# Designing a minibinder for AF_1993

An exposed stretch of backbone flanked by tyrosines poses a double chemical problem: a binder must satisfy polar groups that would otherwise bond to water, while fitting around bulky rings. Here that site belongs to AF_1993, an uncharacterized protein from Archaeoglobus fulgidus. All structures and binding effects described below come from computation, and none has been measured.

Target sequence: NYYYEANYDKELVAYDEGVFNDRVHFTSELLGPGTYRIIAGGTGIVEDIEIIDRSGNVVAKHEDTTNLLYGSSNSFVVRVNYAPPNPGEEYEATIEIYRYVEK

Starting binder: SKVRITIKIEADSPEEAKKLLEEILKFALELARKLGIRVRYRIKIEDGTIEIEIFVEAEDPEVAREFAKKIEQLAREIADQMGVKVEITIEVE

Predicted complex (target, then binder):
């Protein structure tokens, strides 16, 4: 099931990690058109992955995965929302975003 | 105007499903560029199936409808040539 990864080069375009004890979010820089893999991880709860258009509107909200394969013909921003697994508990949050390029 | 095209691909092999997906995306992006419209898409990969949701926003409803019909026609044509089963749903806002 790695058809995109086996046949395309991918480029890491965003990475962040941190340790938190409260709700936080990660917001990417504006990403250009293309196909992306968005991987949210760590020891906390990933509540959702939001897609935000250039005007600042949330155009999609994904609550069903932490490994999202998504693309657009236009620029967009990714926002990932995290929560502690238990109130006040320290947790790690990570985000990796890759852009797929041909050849 | 907003249109959502959902294409569920049921293929015997990952290679067949990938080929159809790539043809659909290539065509969709090229058509969107020619029509001056914006598209977004999400790809879901599960054992034995690939699903792509294509979201179209166009100011002219006729353009969005034309896009959706052309994508459906292409997807069905290639699926038939490959012997691959597809389910296609078009939803108009």
């Amino acid at each position: 099931n790695y058809y995109y990864e086996a046949n395309y080069d991918k480029e890491l375009v965003a990475y962040d990690e941190g340790v938190f004890n409260d709700r936080v979010h990660f917001t990417s820089e504006l990403l250009g058109p293309g196909t992306y893999r968005i991987i949210a991880g760590g020891t906390g709860i990933v509540e959702d992955i939001e897609i935000i258009d250039r005007s600042g509107n949330v155009v999609a909200k994904h609550e069903d995965t932490t490994n999202l394969l998504y693309g657009s013909s236009n620029s967009f921003v990714v926002r990932v929302n995290y929560a502690p697994p238990n109130p006040g508990e320290e947790y790690e949050a990570t985000i990796e975003i890759y852009r797929y390029v041909e050849k | 105007s907003k249109v959502r095209i959902t294409i569920k691909i049921e293929a015997d092999s990952p290679e067949e499903a990938k080929k159809l997906l790539e043809e659909i995306l290539k065509f969709a992006l090229e058509l969107a560029r020619k029509l001056g419209i914006r598209v977004r898409y999400r790809i879901k990969i599960e054992d034995g199936t690939i699903e792509i949701e294509i979201f179209v926003e166009a100011e002219d409803p006729e353009v969005a409808r034309e896009f959706a019909k052309k994508i459906e026609q292409l997807a069905r044509e290639i699926a038939d040539q490959m012997g691959v089963k597809v389910e296609i749903t078009i939803e108009v806002e």

The binder's second strand pairs with the target backbone, with Val39, Tyr41 and Ile43 bonding to target Ser73, Gly71 and Leu69, respectively. Its first helix reaches target Tyr8. Each round modifies the best design so far, called the reference. Residues belong to the binder unless marked as the target's.

## 1. Glu22Arg and Arg38Thr

Glu22 in the first helix hydrogen-bonds to target Tyr8, and Arg38 in the second strand rests against target Asn74. What happens when they become arginine and threonine?

Predicted affinity rises, and this design becomes the reference. Arg22 only grazes target Tyr3, while Thr38 hydrogen-bonds to target Asn74. A β-branched residue may suit the strand, but neither replacement is tested alone.

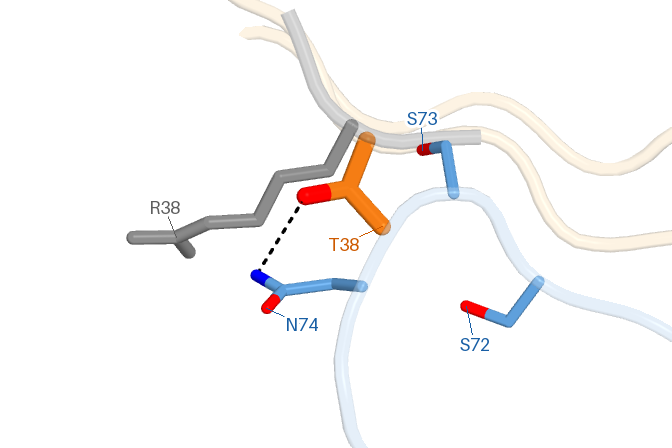
Arg38Thr beside target Ser72, Ser73 and Asn74, with the old side chain gray, the new one orange and target residues blue. The close-ups each come from a single predicted structure, whose polar contacts are dashed; the text counts only contacts that most of the models share.

## 2. Arg22Gln

Arg22 makes only glancing contact with target Tyr3. How does a neutral glutamine compare?

The variant is predicted to bind slightly more tightly and is carried forward. Gln22 brushes target Asn7 and Tyr8. This edge of the site may prefer a shorter side chain without a positive charge.

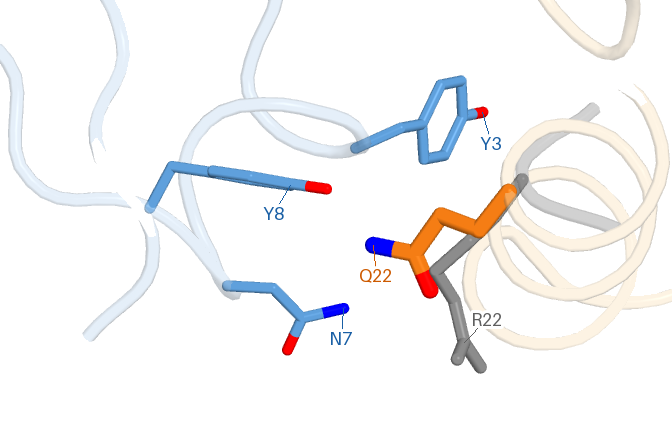
Arg22Gln with target Tyr3, Asn7 and Tyr8.

## 3. Gln22Glu and Glu57Gln

Gln22 lightly touches target Asn7 and Tyr8, while Glu57 in the third strand has no lasting target contact. What comes of exchanging amide and acid?

Predicted affinity is essentially unchanged, so the reference stays. Glu22 hydrogen-bonds to target Tyr8, and Ile43 and Ile45 gain contact with target Tyr4. Gln57 remains uninvolved. Repulsion between Glu22 and nearby target Glu102 may offset the gains.

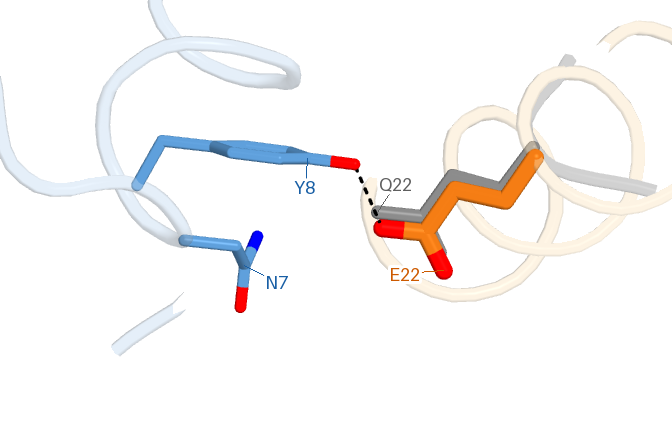
Gln22Glu beside target Asn7 and Tyr8.

## 4. Thr38Ser and Ile43Phe

Thr38 hydrogen-bonds to target Asn74, and Ile43 both packs against target Leu69 and pairs with its backbone. What if the first shrinks and the second becomes aromatic?

Predicted affinity falls sharply, and both replacements are dropped. Ser38 keeps its hydrogen bond, and Phe43 keeps the pairing while also reaching target Thr35. The first helix gains contacts with target Asn1, Tyr3 and Tyr4, but Leu29 leaves target Ser73 and Tyr41 leaves target Ser72. Losing two β-branched residues may loosen the strand, or the ring may shift the binder's seating.

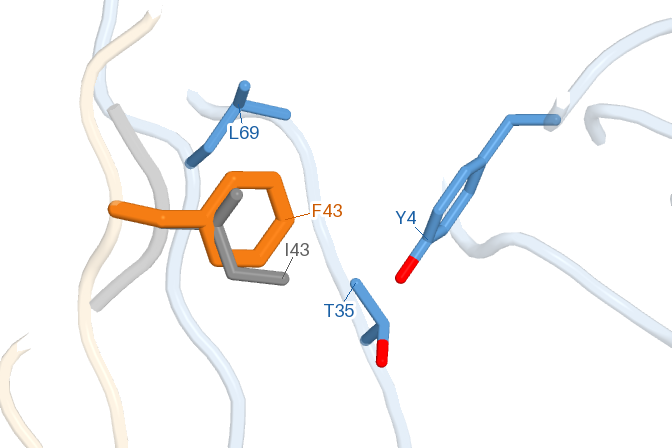
Ile43Phe among target Tyr4, Thr35 and Leu69.

## 5. Gln22Glu and Leu25Met

Gln22 skims target Asn7 and Tyr8, and Leu25, one helical turn along, has no steady partner on the target. Do glutamate and methionine make a difference?

The pair is predicted to be tolerated without benefit, leaving the reference in place. Glu22 again bonds to target Tyr8, while Met25 stays out of contact. The hydrogen bond may do little more than replace one made to water.

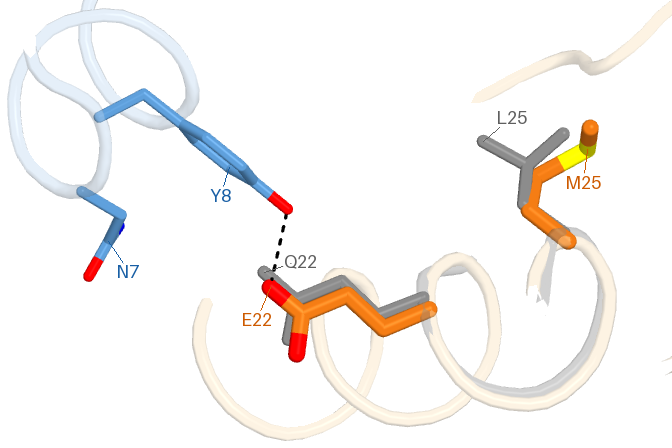
Gln22Glu and Leu25Met with target Asn7 and Tyr8.

## 6. Gln22Glu and Lys26Arg

Gln22 still lies loosely by target Asn7 and Tyr8, and Lys26 in the same helix makes no stable target contact. How does glutamate fare alongside an arginine at 26?

This combination is expected to help slightly and becomes the reference. Glu22 bonds to target Tyr8, and Ile45 gains packing against target Tyr4. Arg26 does not engage the target, so any contribution is probably indirect, perhaps through helix-stabilizing attraction to Glu22.

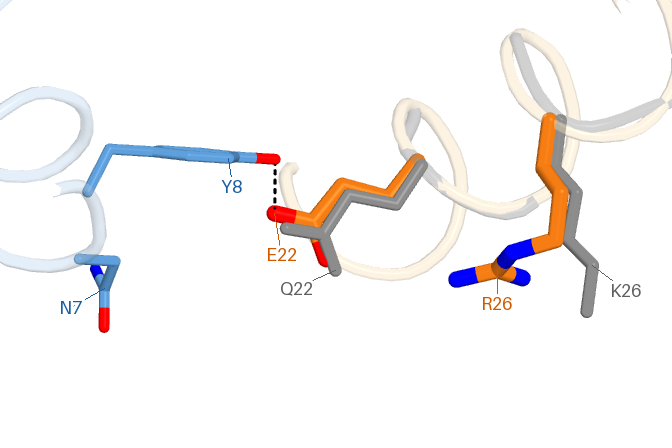
Gln22Glu and Lys26Arg with target Asn7 and Tyr8.

## 7. Arg26Lys and Glu57Tyr

Neither Arg26 nor Glu57 holds a contact with the target. What follows from restoring lysine and placing a tyrosine on the third strand?

The change is predicted to weaken binding and is not kept. Lys26 remains uninvolved, and Tyr57 just reaches target Val59. Ala17 and Lys18 gain hydrogen bonds to the target helix, but Pro14 and Ile45 lose packing there, and Arg42 loses a hydrogen bond to target His62. The exchange seems unfavorable, though neither replacement can be singled out.

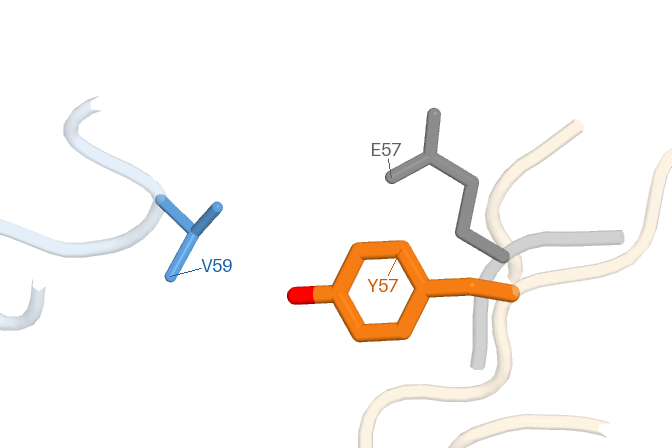
Glu57Tyr near target Val59.

## 8. Arg4Glu and Arg26Lys

Arg4 in the first strand and Arg26 both lack steady target contacts. What is the effect of reversing one charge and conserving the other?

Predicted affinity rises a little, and both replacements enter the reference. Neither new residue engages the target. Elsewhere, Ile43 gains contact with target Tyr4, and Arg42 loses its hydrogen bond to target His62. These shifts do not clearly explain the gain.

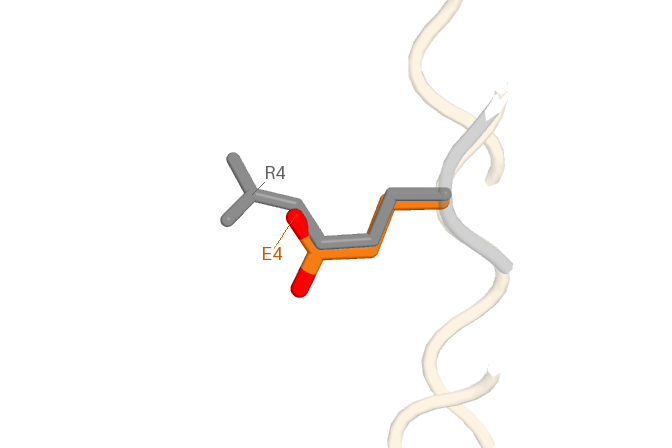
Arg4Glu, with no target residue close enough to draw.

## 9. Glu4Arg, Ala11Gly and Ala17Leu

Glu4 and the loop residue Ala11 have no regular target partners, while Ala17 in the first helix grazes target Tyr3. How do arginine, glycine and leucine perform in their places?

Together they are expected to hurt, so the reference stands. Leu17 still only brushes target Tyr3, and the other two remain out of contact. Val39, Tyr41 and Ile45 gain interactions, but Ile43 loses target Tyr4. That loss or glycine's flexibility could contribute, but the cause is unresolved.

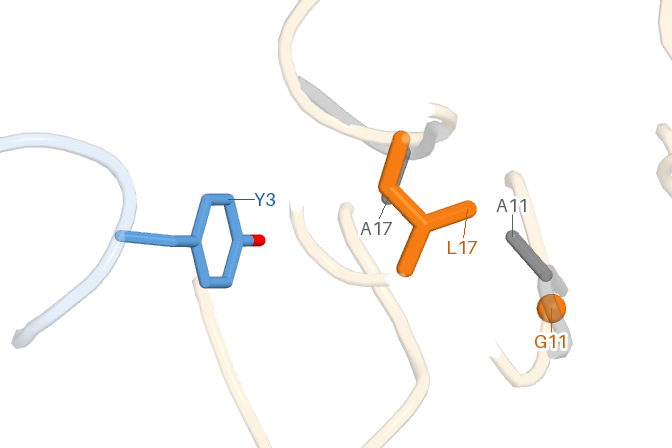
Ala17Leu and Ala11Gly with target Tyr3.

## 10. Leu25His, Ile43Tyr and Ile45Phe

Ile43 lies against target Tyr4 and Leu69, Ile45 meets target Asn1 and Tyr4, and Leu25 has no stable target contact. What happens when all three acquire rings?

The set is predicted to be severely damaging and is discarded. The binder can no longer be placed reliably, so its new contacts are unknown. As in round 4, an aromatic residue at 43 may fit poorly, although a polar histidine at 25 could also disturb the fold.

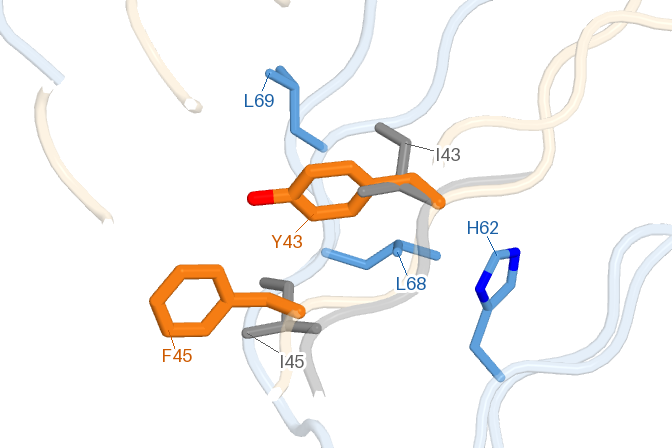
Ile43Tyr and Ile45Phe, with the old binder laid onto the new pose, near target His62, Leu68 and Leu69.

## 11. Glu4Arg and Glu53Arg

Glu4 and Glu53, on the first and third strands, make no lasting target contact. Does turning both positive matter?

This variant is predicted to bind more weakly and is set aside. Neither arginine engages the target. Contacts appear elsewhere with target Tyr2 and Ser72, while Pro14 loses target Tyr3 and Arg40 loses packing against target Tyr70. The added charge may perturb the binder's sheet, but the contacts cannot establish that.

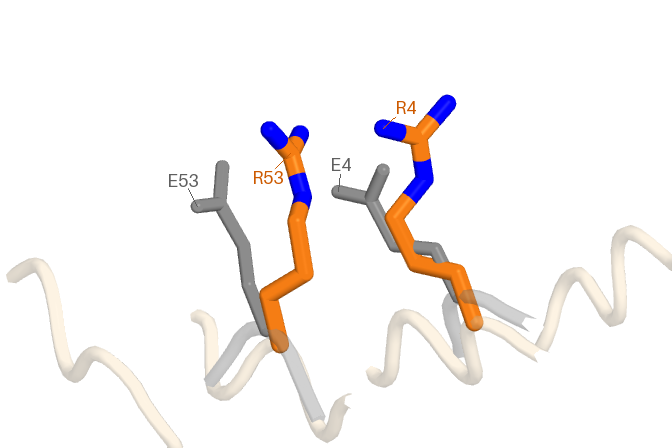
Glu4Arg and Glu53Arg, with no target residue near enough to show.

## 12. Glu4Arg, Lys18Leu, Lys19Arg and Lys26Arg

Of these four residues, only Lys18 in the first helix contacts the target, at its Asn7. What does a leucine there do, together with arginines at the other positions?

The combination is predicted to be slightly advantageous and becomes the reference. Leu18 meets both target Tyr4 and Asn7, while the arginines remain uninvolved. Leu21 and Ile43 give up packing against target Tyr4, and Arg42 trades packing for a hydrogen bond with target His62. Nonpolar cover for the tyrosine plausibly helps, though leucine's share is not isolated.

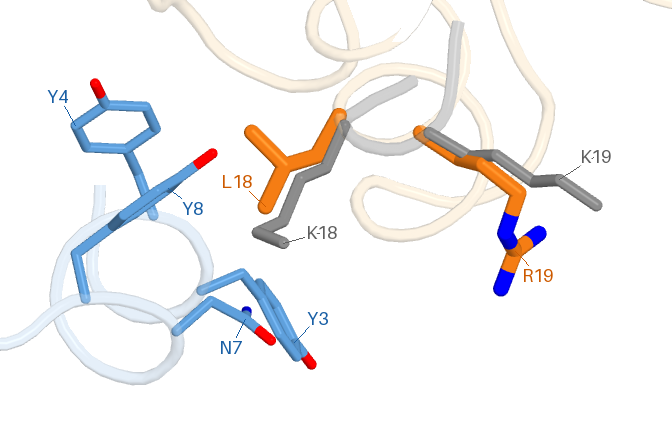
Lys18Leu and Lys19Arg with target Tyr3, Tyr4, Asn7 and Tyr8.

## 13. Leu18Ser, Leu21Tyr, Arg40Leu and Tyr41Val

Leu18 touches target Tyr4 and Asn7, Leu21 skims target Tyr4, and Arg40 lies across target Val59 and Tyr70. Tyr41 sits against target Thr35, Gly71 and Ser72, hydrogen-bonding to the first two. What results from replacing all four?

Predicted affinity falls steeply, and the reference is retained. No dependable bound arrangement emerges. Valine can still pair through its backbone but lacks tyrosine's ring and hydroxyl, which is one plausible cause among several simultaneous losses.

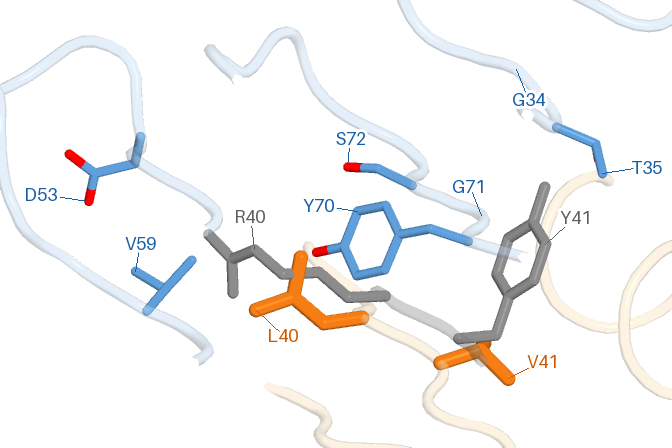
Tyr41Val and Arg40Leu amid target residues including Thr35, Val59, Tyr70 and Gly71.

## 14. Glu22Tyr, Thr38Gln, Tyr41Leu and Ile45Gln

Glu22 and Thr38 hydrogen-bond to target Tyr8 and Asn74, respectively. Tyr41 covers target Thr35, Gly71 and Ser72, and Ile45 meets target Asn1 and Tyr4. How does the design respond to these replacements?

They are predicted to weaken binding greatly, and none is kept. The binder's position is too uncertain to assign contacts. Another large loss involving Tyr41 suggests that an aliphatic residue cannot stand in for it, but the other replacements, including a polar residue at 45, could also be responsible.

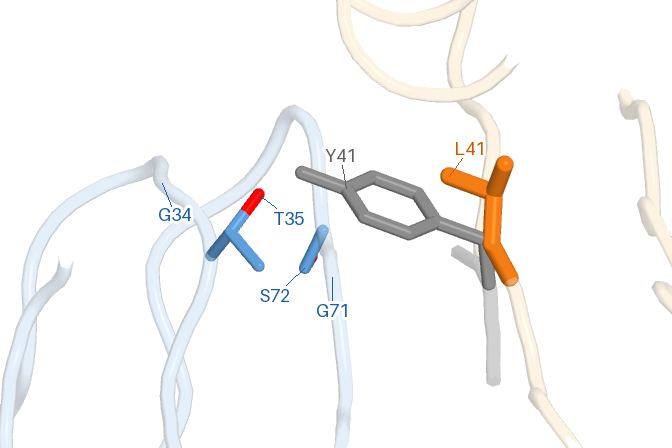
Tyr41Leu with target Gly34, Thr35, Gly71 and Ser72.

## 15. Leu18Phe, Arg33Tyr, Thr38Ile, Val39Ile and Ile50Phe

Leu18 contacts target Tyr4 and Asn7, Thr38 bonds to target Asn74, and Val39 pairs with target Ser73. Arg33 in the first helix and Ile50 in the third strand have no steady target partners. What does added aromatic and nonpolar surface do here?

The design is predicted to bind slightly more tightly and becomes the reference. Phe18 spans target Tyr3, Tyr4 and Asn7, while Phe50 and Ile45 also reach target Tyr3. Ile38 rests against target Asn74, Ile39 preserves the pairing, and Tyr33 stays uninvolved. Tyr41 adds a hydrogen bond to the backbone of target Gly34, and Ile43 regains target Tyr4, though Arg42 loses its bond to target His62. Fuller burial of the target tyrosines may explain the gain, but no single replacement can take credit.

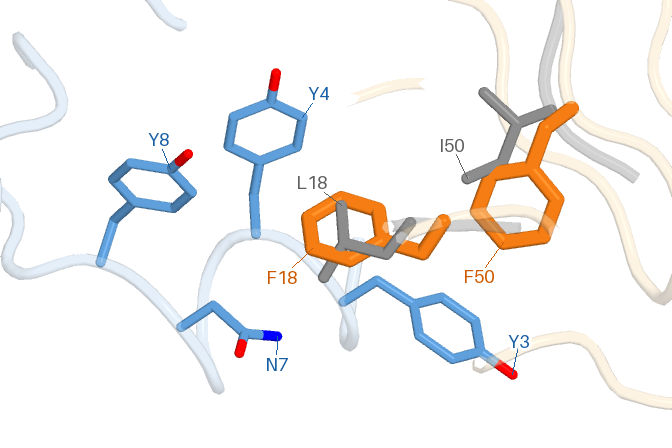
Leu18Phe and Ile50Phe with target Tyr3, Tyr4, Asn7 and Tyr8.

## What this target wants from a binder

The best design comes from round 15 and is predicted to bind far more tightly than the starting binder. Its net replacements are Lys18Phe, Lys19Arg, Lys26Arg, Arg33Tyr, Arg38Ile, Val39Ile and Ile50Phe.

Final binder: SKVRITIKIEADSPEEAFRLLEEILRFALELAYKLGIIIRYRIKIEDGTFEIEIFVEAEDPEVAREFAKKIEQLAREIADQMGVKVEITIEVE

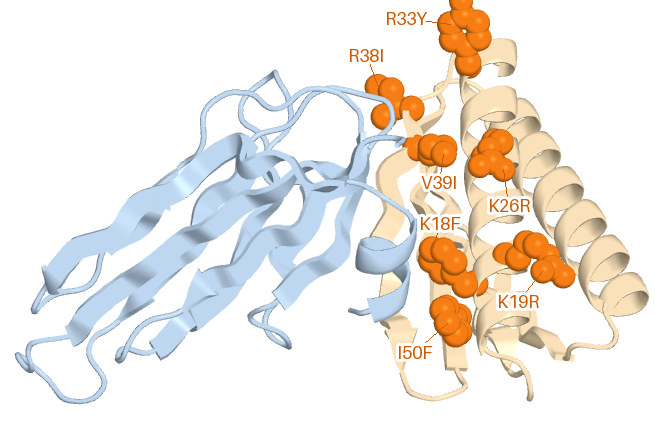
The final complex, with the target pale blue, the binder pale orange and side chains that differ from the start as orange spheres.

The predictions favor a strand that pairs with the target backbone through positions 39, 41 and 43, with β-branched side chains at 38, 39, 43 and 45. In the confidently modelled final interface, Tyr41 supplies a ring and hydrogen bonds beside target Gly34 and Thr35. Arg40 lies over target Val59 and Tyr70, and Arg42 forms a salt bridge with target Asp64.

Around target Tyr3 and Tyr4, the predictions favor nonpolar cover from Pro14, Phe18, Ile43, Ile45 and Phe50. Position 22 accepts glutamate or glutamine about equally. They disfavor combinations that put an aromatic ring at 43, an aliphatic residue at 41, or arginines at both 4 and 53, although each warning rests on several replacements made together.